Side chains and predicted binding in a minibinder against a PhoH family protein

The target, a PhoH family protein from Betaproteobacteria (possibly a single domain of it): MKPTEIVLHPLDNVRLANLCGALDENIRQIETAFDVTIARRSERFTLQGASAQTHHAARALRHFYEKSDAPLSVDDIQLGLIEVVKLGRVVARRRC

The starting design, a 63-residue minibinder: SIALFFEIEALKIELRVLKRVHAMLTENIRQAPGTDKERIKNRDANKRDIEELERELAALEAQ

In silico complex, binder last:
């Protein structure tokens, strides 16, 4: 089982803090939704789980990082997770 | 066909995620009595999405 690794750019510690949330609560929500484990070292994220689920979780991390110039609430995370899943489905269908 | 098999598997994965998010939305409403209408609207929209995907999955599996 090979972990998936992504790096979020550009490096921005305020954005990273907002992405993670207090006590990493936002990361925990992403882990729960996709049933994956996420480890972070600065802007480098390692994701472990089923390949399709880690792919979705990585897309979610990128999506939220783009929106993390301000704090992300619990509601923001939950709505964003739905959005990421829907966008992934549209992309998969177009490729078929 | 192989393409149909992967489409079905992708929908099943999406349904699992949407159902997990539905549980998260429901718990969020329960923990905050007097919850604003926006949270309820979002939960109900998510439920509609789940039902639509379930219909789509059933149609694909009938092929």
């Amino acid at each position: 089982m090979k972990p998936t690794e992504i790096v979020l750019h550009p490096l921005d510690n305020v954005r990273l803090a907002n992405l993670c949330g207090a006590l990493d609560e936002n990361i925990r929500q992403i882990e729960t939704a996709f049933d994956v484990t996420i480890a972070r070292r600065s802007e480098r994220f390692t994701l472990q789980g089923a390949s399709a689920q880690t792919h979705h979780a990585a897309r979610a991390l990128r999506h939220f990082y783009e929106k993390s110039d301000a704090p992300l609430s619990v509601d923001d995370i939950q709505l964003g997770l739905i959005e990421v899943v829907k966008l992934g489905r549209v992309v998969a269908r177009r490729r078929c | 066909s192989i393409a149909l098999f992967f489409e079905i598997e992708a929908l099943k994965i999406e349904l699992r995620v949407l159902k997990r998010v539905h549980a998260m939305l429901t718990e969020n409403i329960r923990q905050a009595p007097g919850t604003d209408k926006e949270r309820i609207k979002n939960r109900d929209a998510n439920k509609r999405d789940i039902e639509e995907l379930e219909r789509e999955l059933a149609a694909l599996e009938a092929q």

The site is mostly helical. The target's Ala33, Phe34, Leu81, Ile82 and Val85 form a nonpolar patch, with Asp75 and Gln78 toward one end and the basic Lys86, Arg89 and Arg93 toward the other. The binder's first helix covers the patch, while its second runs alongside the target from Asp75 to Arg93. All structures and binding outcomes here are computed rather than measured. Each step mutates the binder and is compared with the current lead, initially the starting design.

Step 1. How does predicted affinity change with Leu18→Phe/Leu53→Phe?

Result: Predicted affinity falls, and the starting design stays. On the first helix, Phe18 keeps leucine's contacts with target Ile82 and Val85 and also reaches Lys86. On the second, Phe53 rests against target Arg89 as leucine does. The rings may fit less comfortably, but the contacts do not reveal which mutation is responsible.

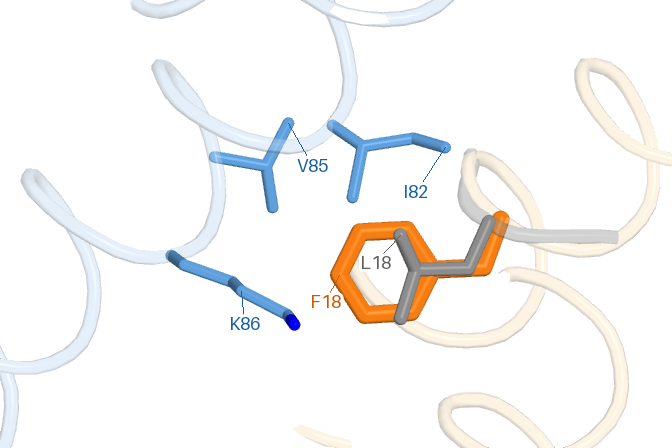
Leu18→Phe, with the old side chain in gray, the new one in orange, and target Ile82, Val85 and Lys86 in blue. These views use one predicted model apiece and draw its polar contacts as dashes; a bond that most other predictions lack is treated as absent in the text.

Step 2. Is the Ile13→Phe/Met24→Leu variant worth pursuing for binding?

Result: Yes, it is predicted to bind far better and becomes the current lead. Both positions lie on the first helix. Ile13 only grazes target Ala52, Gln53 and His56, whereas Phe13 settles against them and Phe34. Leu24 retains methionine's contacts with target Gln29, Thr32 and Gln78, gives up Ala33, and adds a backbone hydrogen bond to Gln78. The larger ring at position 13 plausibly covers surface that isoleucine leaves open, though the gain belongs to the pair.

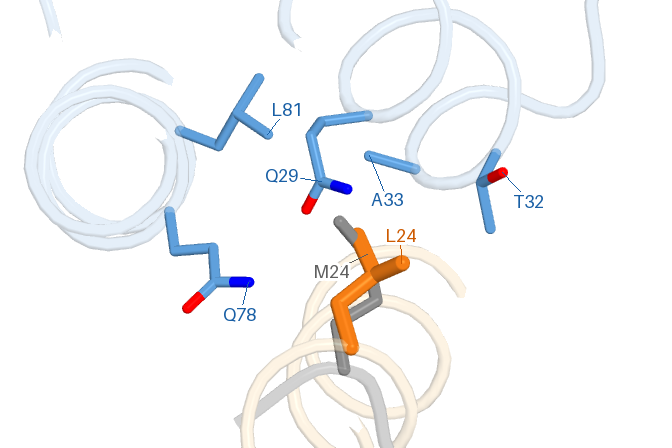
Met24→Leu among target Gln29, Thr32, Ala33 and Gln78.

Step 3. Is the Arg20→Trp variant a stronger binder than the current lead?

Result: No, it is predicted to be much weaker and is dropped. Arg20, on the first helix, lies against target Thr32 and Ala33 and hydrogen-bonds to the Ala33 backbone. Tryptophan touches these residues and Gln29 but lacks the bond. Binder Leu24 also loses target Gln29 and Thr32, and binder Phe13 loses Ala52, suggesting that the bulky ring unsettles its neighbors.

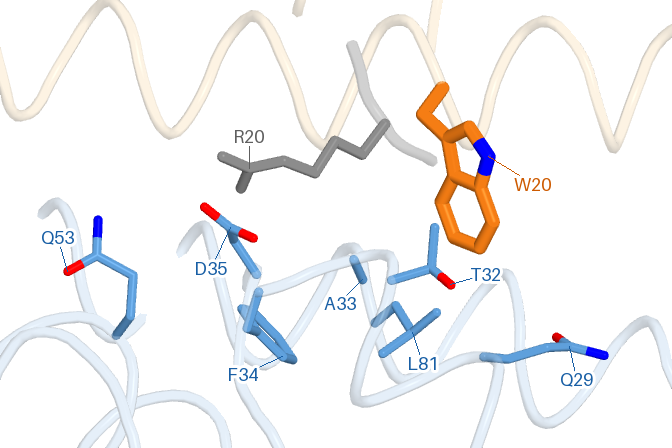
Arg20→Trp beside target Gln29, Thr32 and Ala33.

Step 4. Would Leu18→Tyr/Arg39→His be a step backward for this binder?

Result: Yes, predicted binding worsens sharply, and neither mutation is kept. In the current lead, Leu18 touches target Ile82, and Arg39 on the second helix forms a salt bridge with target Asp75. The variant cannot be placed reliably on the target, so its contacts are unknown. A large, polar-tipped ring may suit the nonpolar patch poorly, but its effect is not isolated.

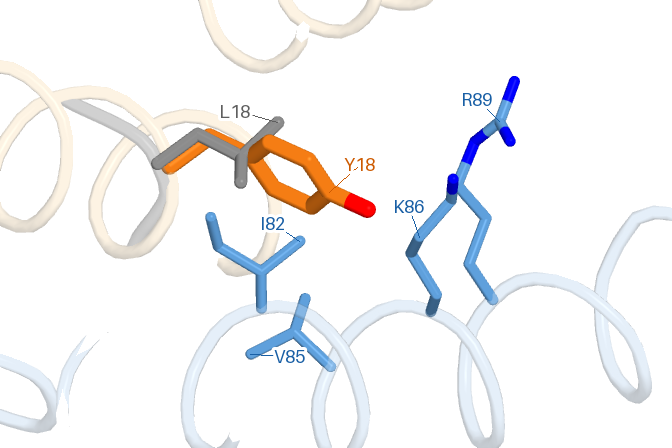
Leu18→Tyr with target Ile82, Val85, Lys86 and Arg89.

Step 5. Which direction does binding move with Leu25→His/Glu56→Tyr?

Result: Steeply downward in the prediction, so the current lead stands. His25, on the first helix, keeps leucine's contact with target Gln78 and hydrogen-bonds to it, while binder Leu24 loses its own bond there. Tyr56, on the second helix, trades glutamate's salt bridges with target Arg89 and Arg93 for a faint touch on Arg93. Either added polarity at 25 or an aromatic ring at 56 could be at fault.

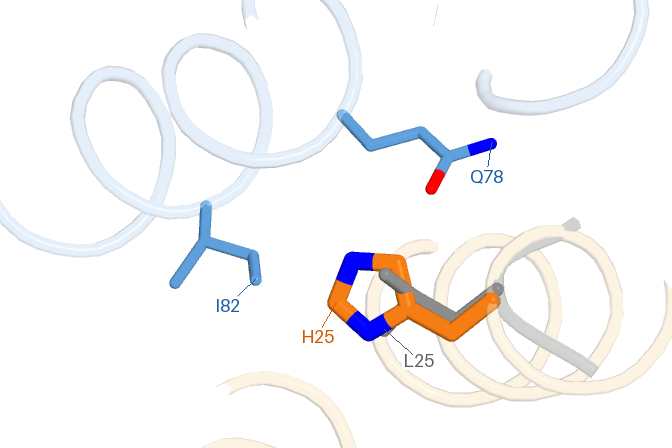
Leu25→His next to target Gln78 and Ile82.

Step 6. What happens to predicted affinity with Leu11→Asn/Arg20→Phe?

Result: It falls a long way, and the variant is set aside. Position 11, on the first helix, only brushes target Arg89 with either side chain. Phe20 meets target Thr32, Ala33 and Leu81 but cannot supply arginine's hydrogen bond to the Ala33 backbone. Binder Phe13 and Leu24 lose the same contacts as with Trp20, which suggests that aromatic bulk at 20 is the shared problem.

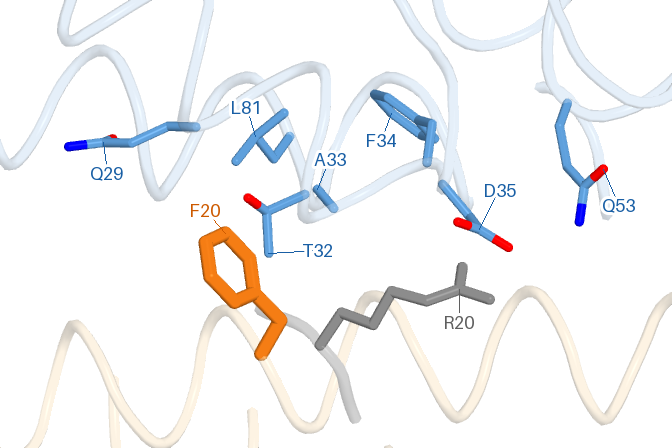
Arg20→Phe near target Thr32, Ala33 and Leu81.

Step 7. Is the Glu56→Asp variant worth pursuing?

Result: Not for binding, which is predicted to be about unchanged, so Glu56 stays. The shorter aspartate loses the salt bridges to target Arg89 and Arg93 and finds no lasting partner. Those bridges seem to add little, as is common for charge pairs exposed to water. Their loss alone is therefore unlikely to explain step 5.

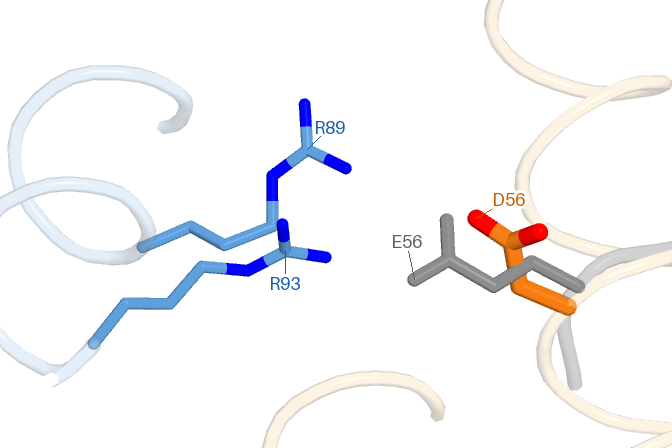
Glu56→Asp with target Arg89 and Arg93.

Step 8. Does the Val21→Met variant bind more strongly than the current lead?

Result: No, it is computed to be far weaker, and valine is retained. Val21 sits on the first helix against target Leu81 and Ile82, in the middle of the nonpolar patch. With methionine, no trustworthy arrangement of the complex emerges. Since both side chains are nonpolar, a likely explanation is that the space fits compact valine but not a longer chain.

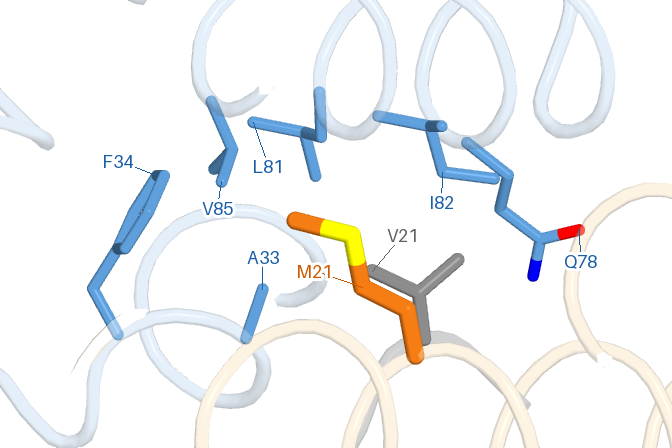
Val21→Met amid target Phe34, Leu81, Ile82 and Val85.

Step 9. Would Asp49→Tyr set this binder back?

Result: No, predicted binding improves, and this variant becomes the current lead. Asp49, on the second helix, both touches target Lys86 and forms a salt bridge with it. Tyrosine keeps the contact without the charge pairing. Lysine has a long hydrocarbon stem, and covering it with a ring may be worth more than pairing with its charged tip.

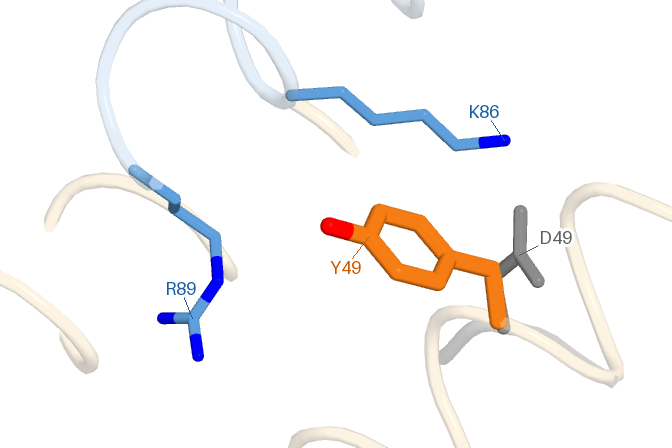
Asp49→Tyr beside target Lys86 and Arg89.

Step 10. Which way does binding move with Leu25→Ser/Arg39→His?

Result: Downward, by prediction, so neither mutation carries forward. Ser25 scarcely reaches target Gln78, against which leucine rests, and binder Leu24 loses its hold on that residue too. His39 still touches target Asp75 but exchanges the salt bridge for a hydrogen bond to Gln78. Thinner nonpolar packing around Gln78 may be the cost, although the mutations are not separated.

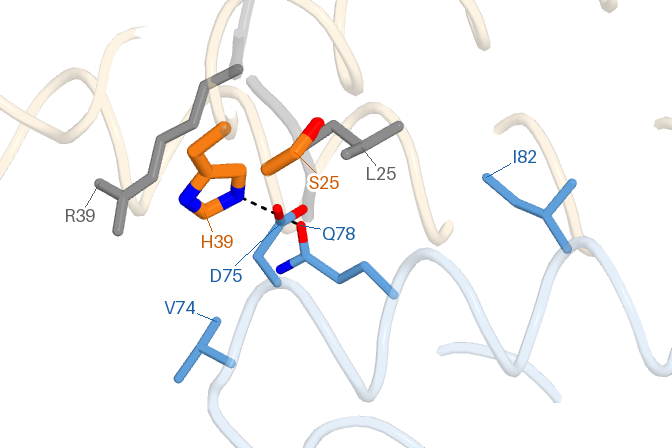
Leu25→Ser/Arg39→His with target Val74, Asp75, Gln78 and Ile82.

Step 11. How does predicted affinity respond to Arg39→Phe?

Result: It holds about steady, and the current lead keeps Arg39. Phenylalanine gives up the salt bridge with target Asp75 but lies against both Asp75 and Leu79. Either the new packing compensates or the bridge matters little. Binder Leu24 also loses its backbone hydrogen bond to target Gln78, so that bond appears dispensable.

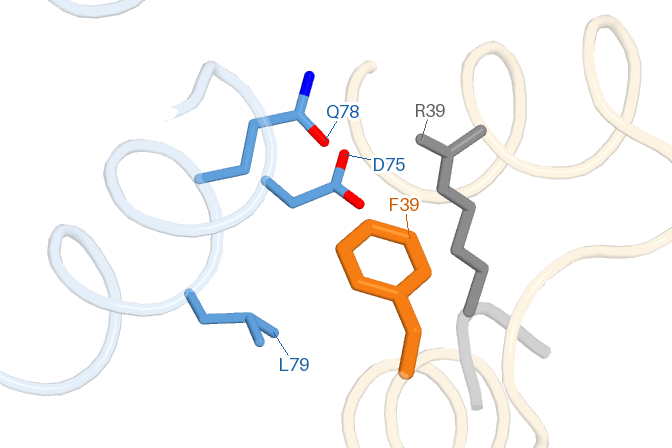
Arg39→Phe near target Asp75, Gln78 and Leu79.

Step 12. Is Glu14→Leu/Arg39→Lys worth taking further?

Result: Not for binding, as the prediction is essentially unchanged, and the pair is left behind. On the first helix, Leu14 preserves glutamate's contacts with target Val85 and Arg89 but not its salt bridge to Arg89. Lys39 maintains the bridge to target Asp75 with less packing than arginine. Covering the surface at position 14 may be enough without a charge.

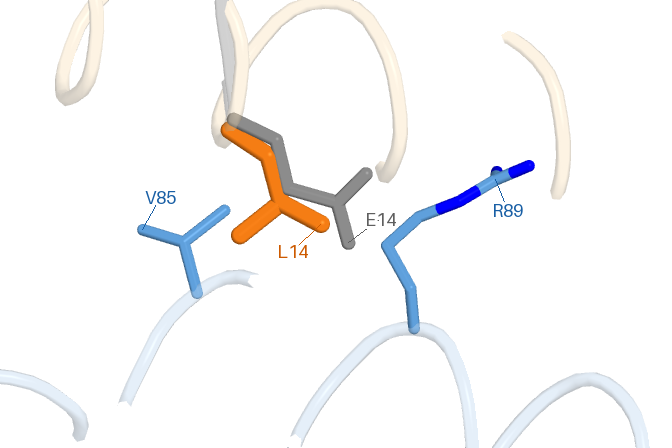
Glu14→Leu alongside target Val85 and Arg89.

Step 13. Is the Phe13→Met/Val17→Leu variant a stronger binder than the current lead?

Result: No, its modelled binding is much weaker, and it is discarded. Met13 keeps the ring's contacts with target Gln53 and His56 but loses Ala52. Leu17, a helical turn away, meets target Ala33, Phe34 and Val85 just as valine does, yet binder Arg20 loses its hydrogen bond to the Ala33 backbone. Removing the ring, crowding the patch with leucine, or both could account for the drop.

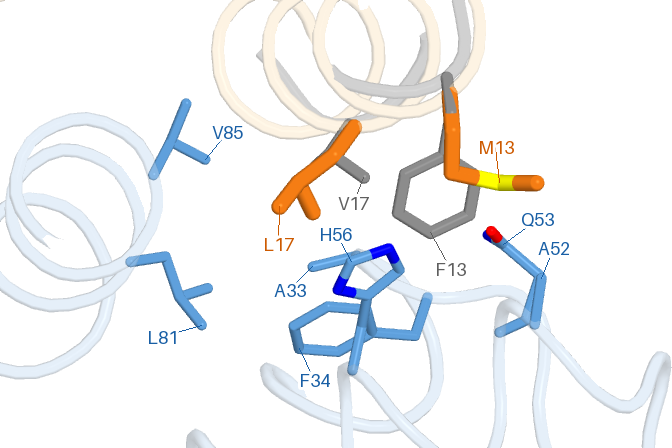
Phe13→Met/Val17→Leu with target Ala33, Phe34, Ala52, Gln53, His56 and Val85.

Step 14. Would Tyr49→Thr/Leu53→Val be a step backward?

Result: Yes, predicted binding worsens greatly, so Tyr49 and Leu53 remain. Thr49 hardly reaches target Lys86, and Val53 loses even leucine's light contact with target Arg89. The smaller side chains probably leave this basic stretch poorly covered. Both also branch close to the backbone, a shape that tends to suit helices less well.

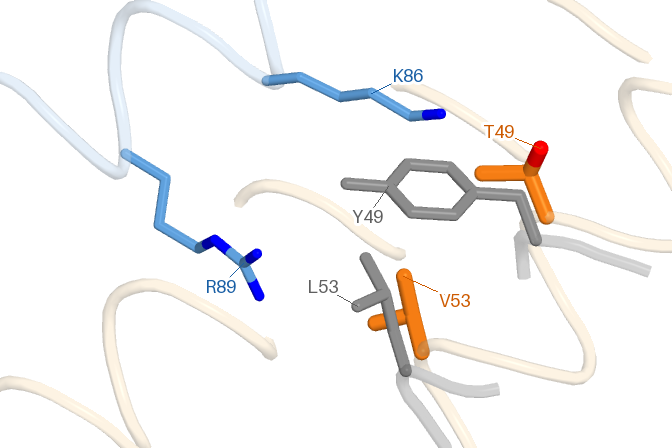
Tyr49→Thr/Leu53→Val opposite target Lys86 and Arg89.

Step 15. In which direction does Glu14→Asp/Leu25→Met move binding?

Result: Upward in the prediction, making this variant the current lead. Asp14 retains glutamate's contacts with target Val85 and Arg89, including the salt bridge. Met25 touches target Gln78 as leucine does and extends to Ile82. Binder Val21 gains contact with target Gln78 while binder Leu24 loses it. Methionine's reach into the nonpolar patch is a plausible benefit, but neither mutation is tested alone.

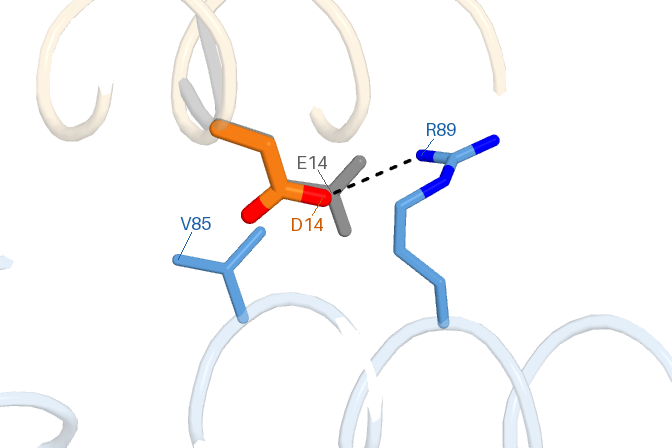
Glu14→Asp beside target Val85 and Arg89.

Step 16. What change in predicted affinity follows Asn28→Thr/Asn42→Tyr?

Result: Predicted affinity stays roughly level, and both asparagines are kept. Asn28, on the first helix, only skims target Val74, Asp75 and Gln78, whereas threonine hydrogen-bonds to Gln78. On the second helix, Tyr42 leans on target Leu79 just as asparagine does. A new hydrogen bond at the rim may simply replace one made with water.

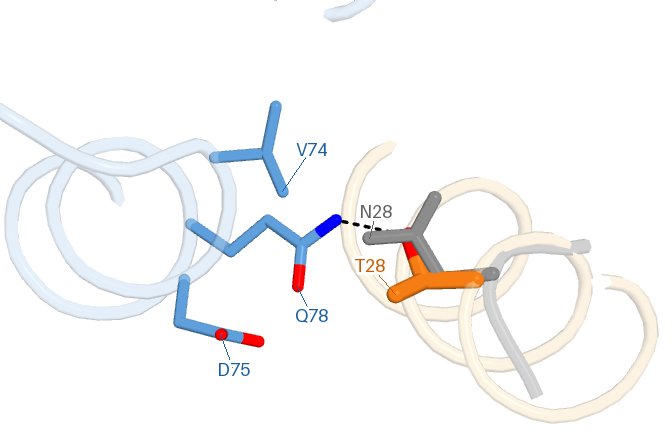
Asn28→Thr near target Val74, Asp75 and Gln78.

Step 17. Is the Leu11→Ala/Glu56→Asp variant worth pursuing for binding?

Result: No, computed binding is about the same, and the current lead stays. Ala11, like leucine, makes only glancing contact with target Arg89. Asp56 this time keeps a salt bridge to target Arg93 while losing the one to Arg89. In line with step 7, shortening these peripheral side chains seems to cost little.

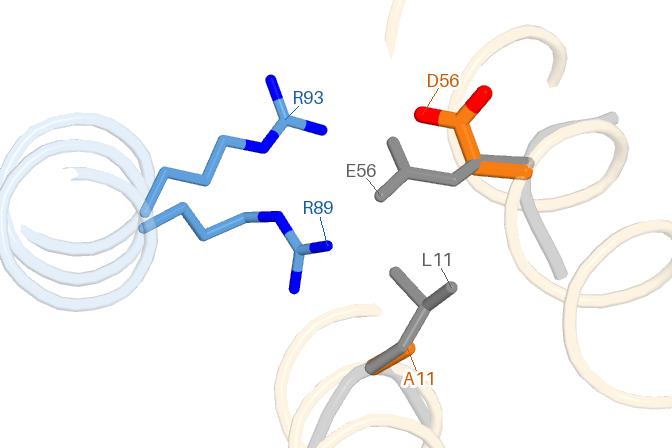
Leu11→Ala/Glu56→Asp with target Arg89 and Arg93.

Step 18. Does Leu11→Tyr/Arg39→Glu give a stronger binder than the current lead?

Result: No, it is predicted to be roughly equivalent and is not adopted. Tyr11 rests on target Arg89 and hydrogen-bonds to it, where leucine hardly makes contact. Glu39 still touches target Asp75 but replaces the salt bridge with neighboring negative charges. A gain and a penalty may cancel, or both positions may have little influence.

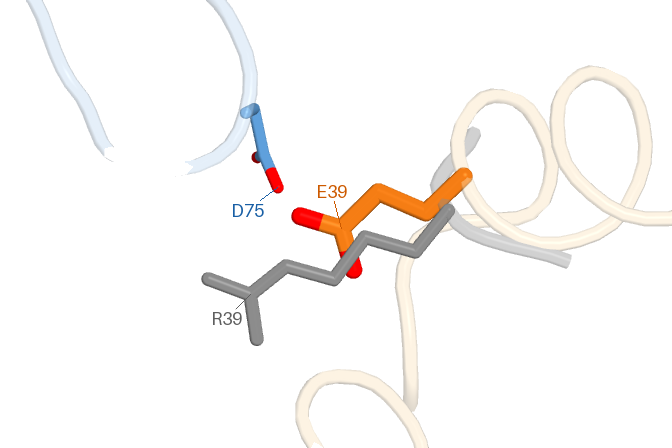
Arg39→Glu next to target Asp75.

The best design overall comes from step 15. It carries Ile13→Phe/Glu14→Asp/Met24→Leu/Leu25→Met/Asp49→Tyr, has a confidently modelled interface, and is predicted to bind far better than the starting design.

Its sequence: SIALFFEIEALKFDLRVLKRVHALMTENIRQAPGTDKERIKNRDANKRYIEELERELAALEAQ

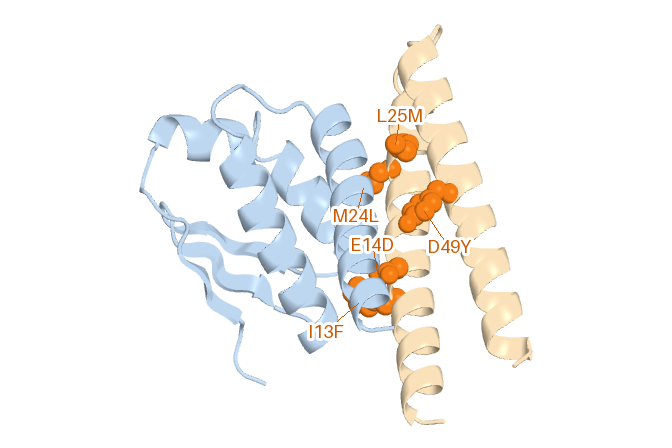
The whole final complex, with the target in pale blue, the binder in pale orange, and side chains that differ from the start as orange spheres.

Against this target, the predictions favor a closely fitted, largely nonpolar face on the binder's first helix. Val17, Leu18 and Val21 cover the target patch of Phe34, Leu81, Ile82 and Val85. Around them, the favored design has an aromatic ring at 13 against target Ala52, Gln53 and His56, arginine at 20 bonded to the target's Ala33 backbone, leucine at 24 and a long nonpolar chain at 25. The evidence for 13, 17, 18, 24 and 25 comes only from paired mutations. On the second helix, tyrosine at 49 is preferred to a salt-bridging aspartate beside target Lys86, and Leu53 is best left in place.

The predictions argue against larger side chains at 17, 18 and 21, aromatics at 20, polar residues at 25, and shrinking 49 and 53 together. Binder positions 11, 14, 28, 39, 42 and 56 appear more tolerant, and adding or removing polar contacts there generally seems to matter less for predicted binding than fitting the central patch.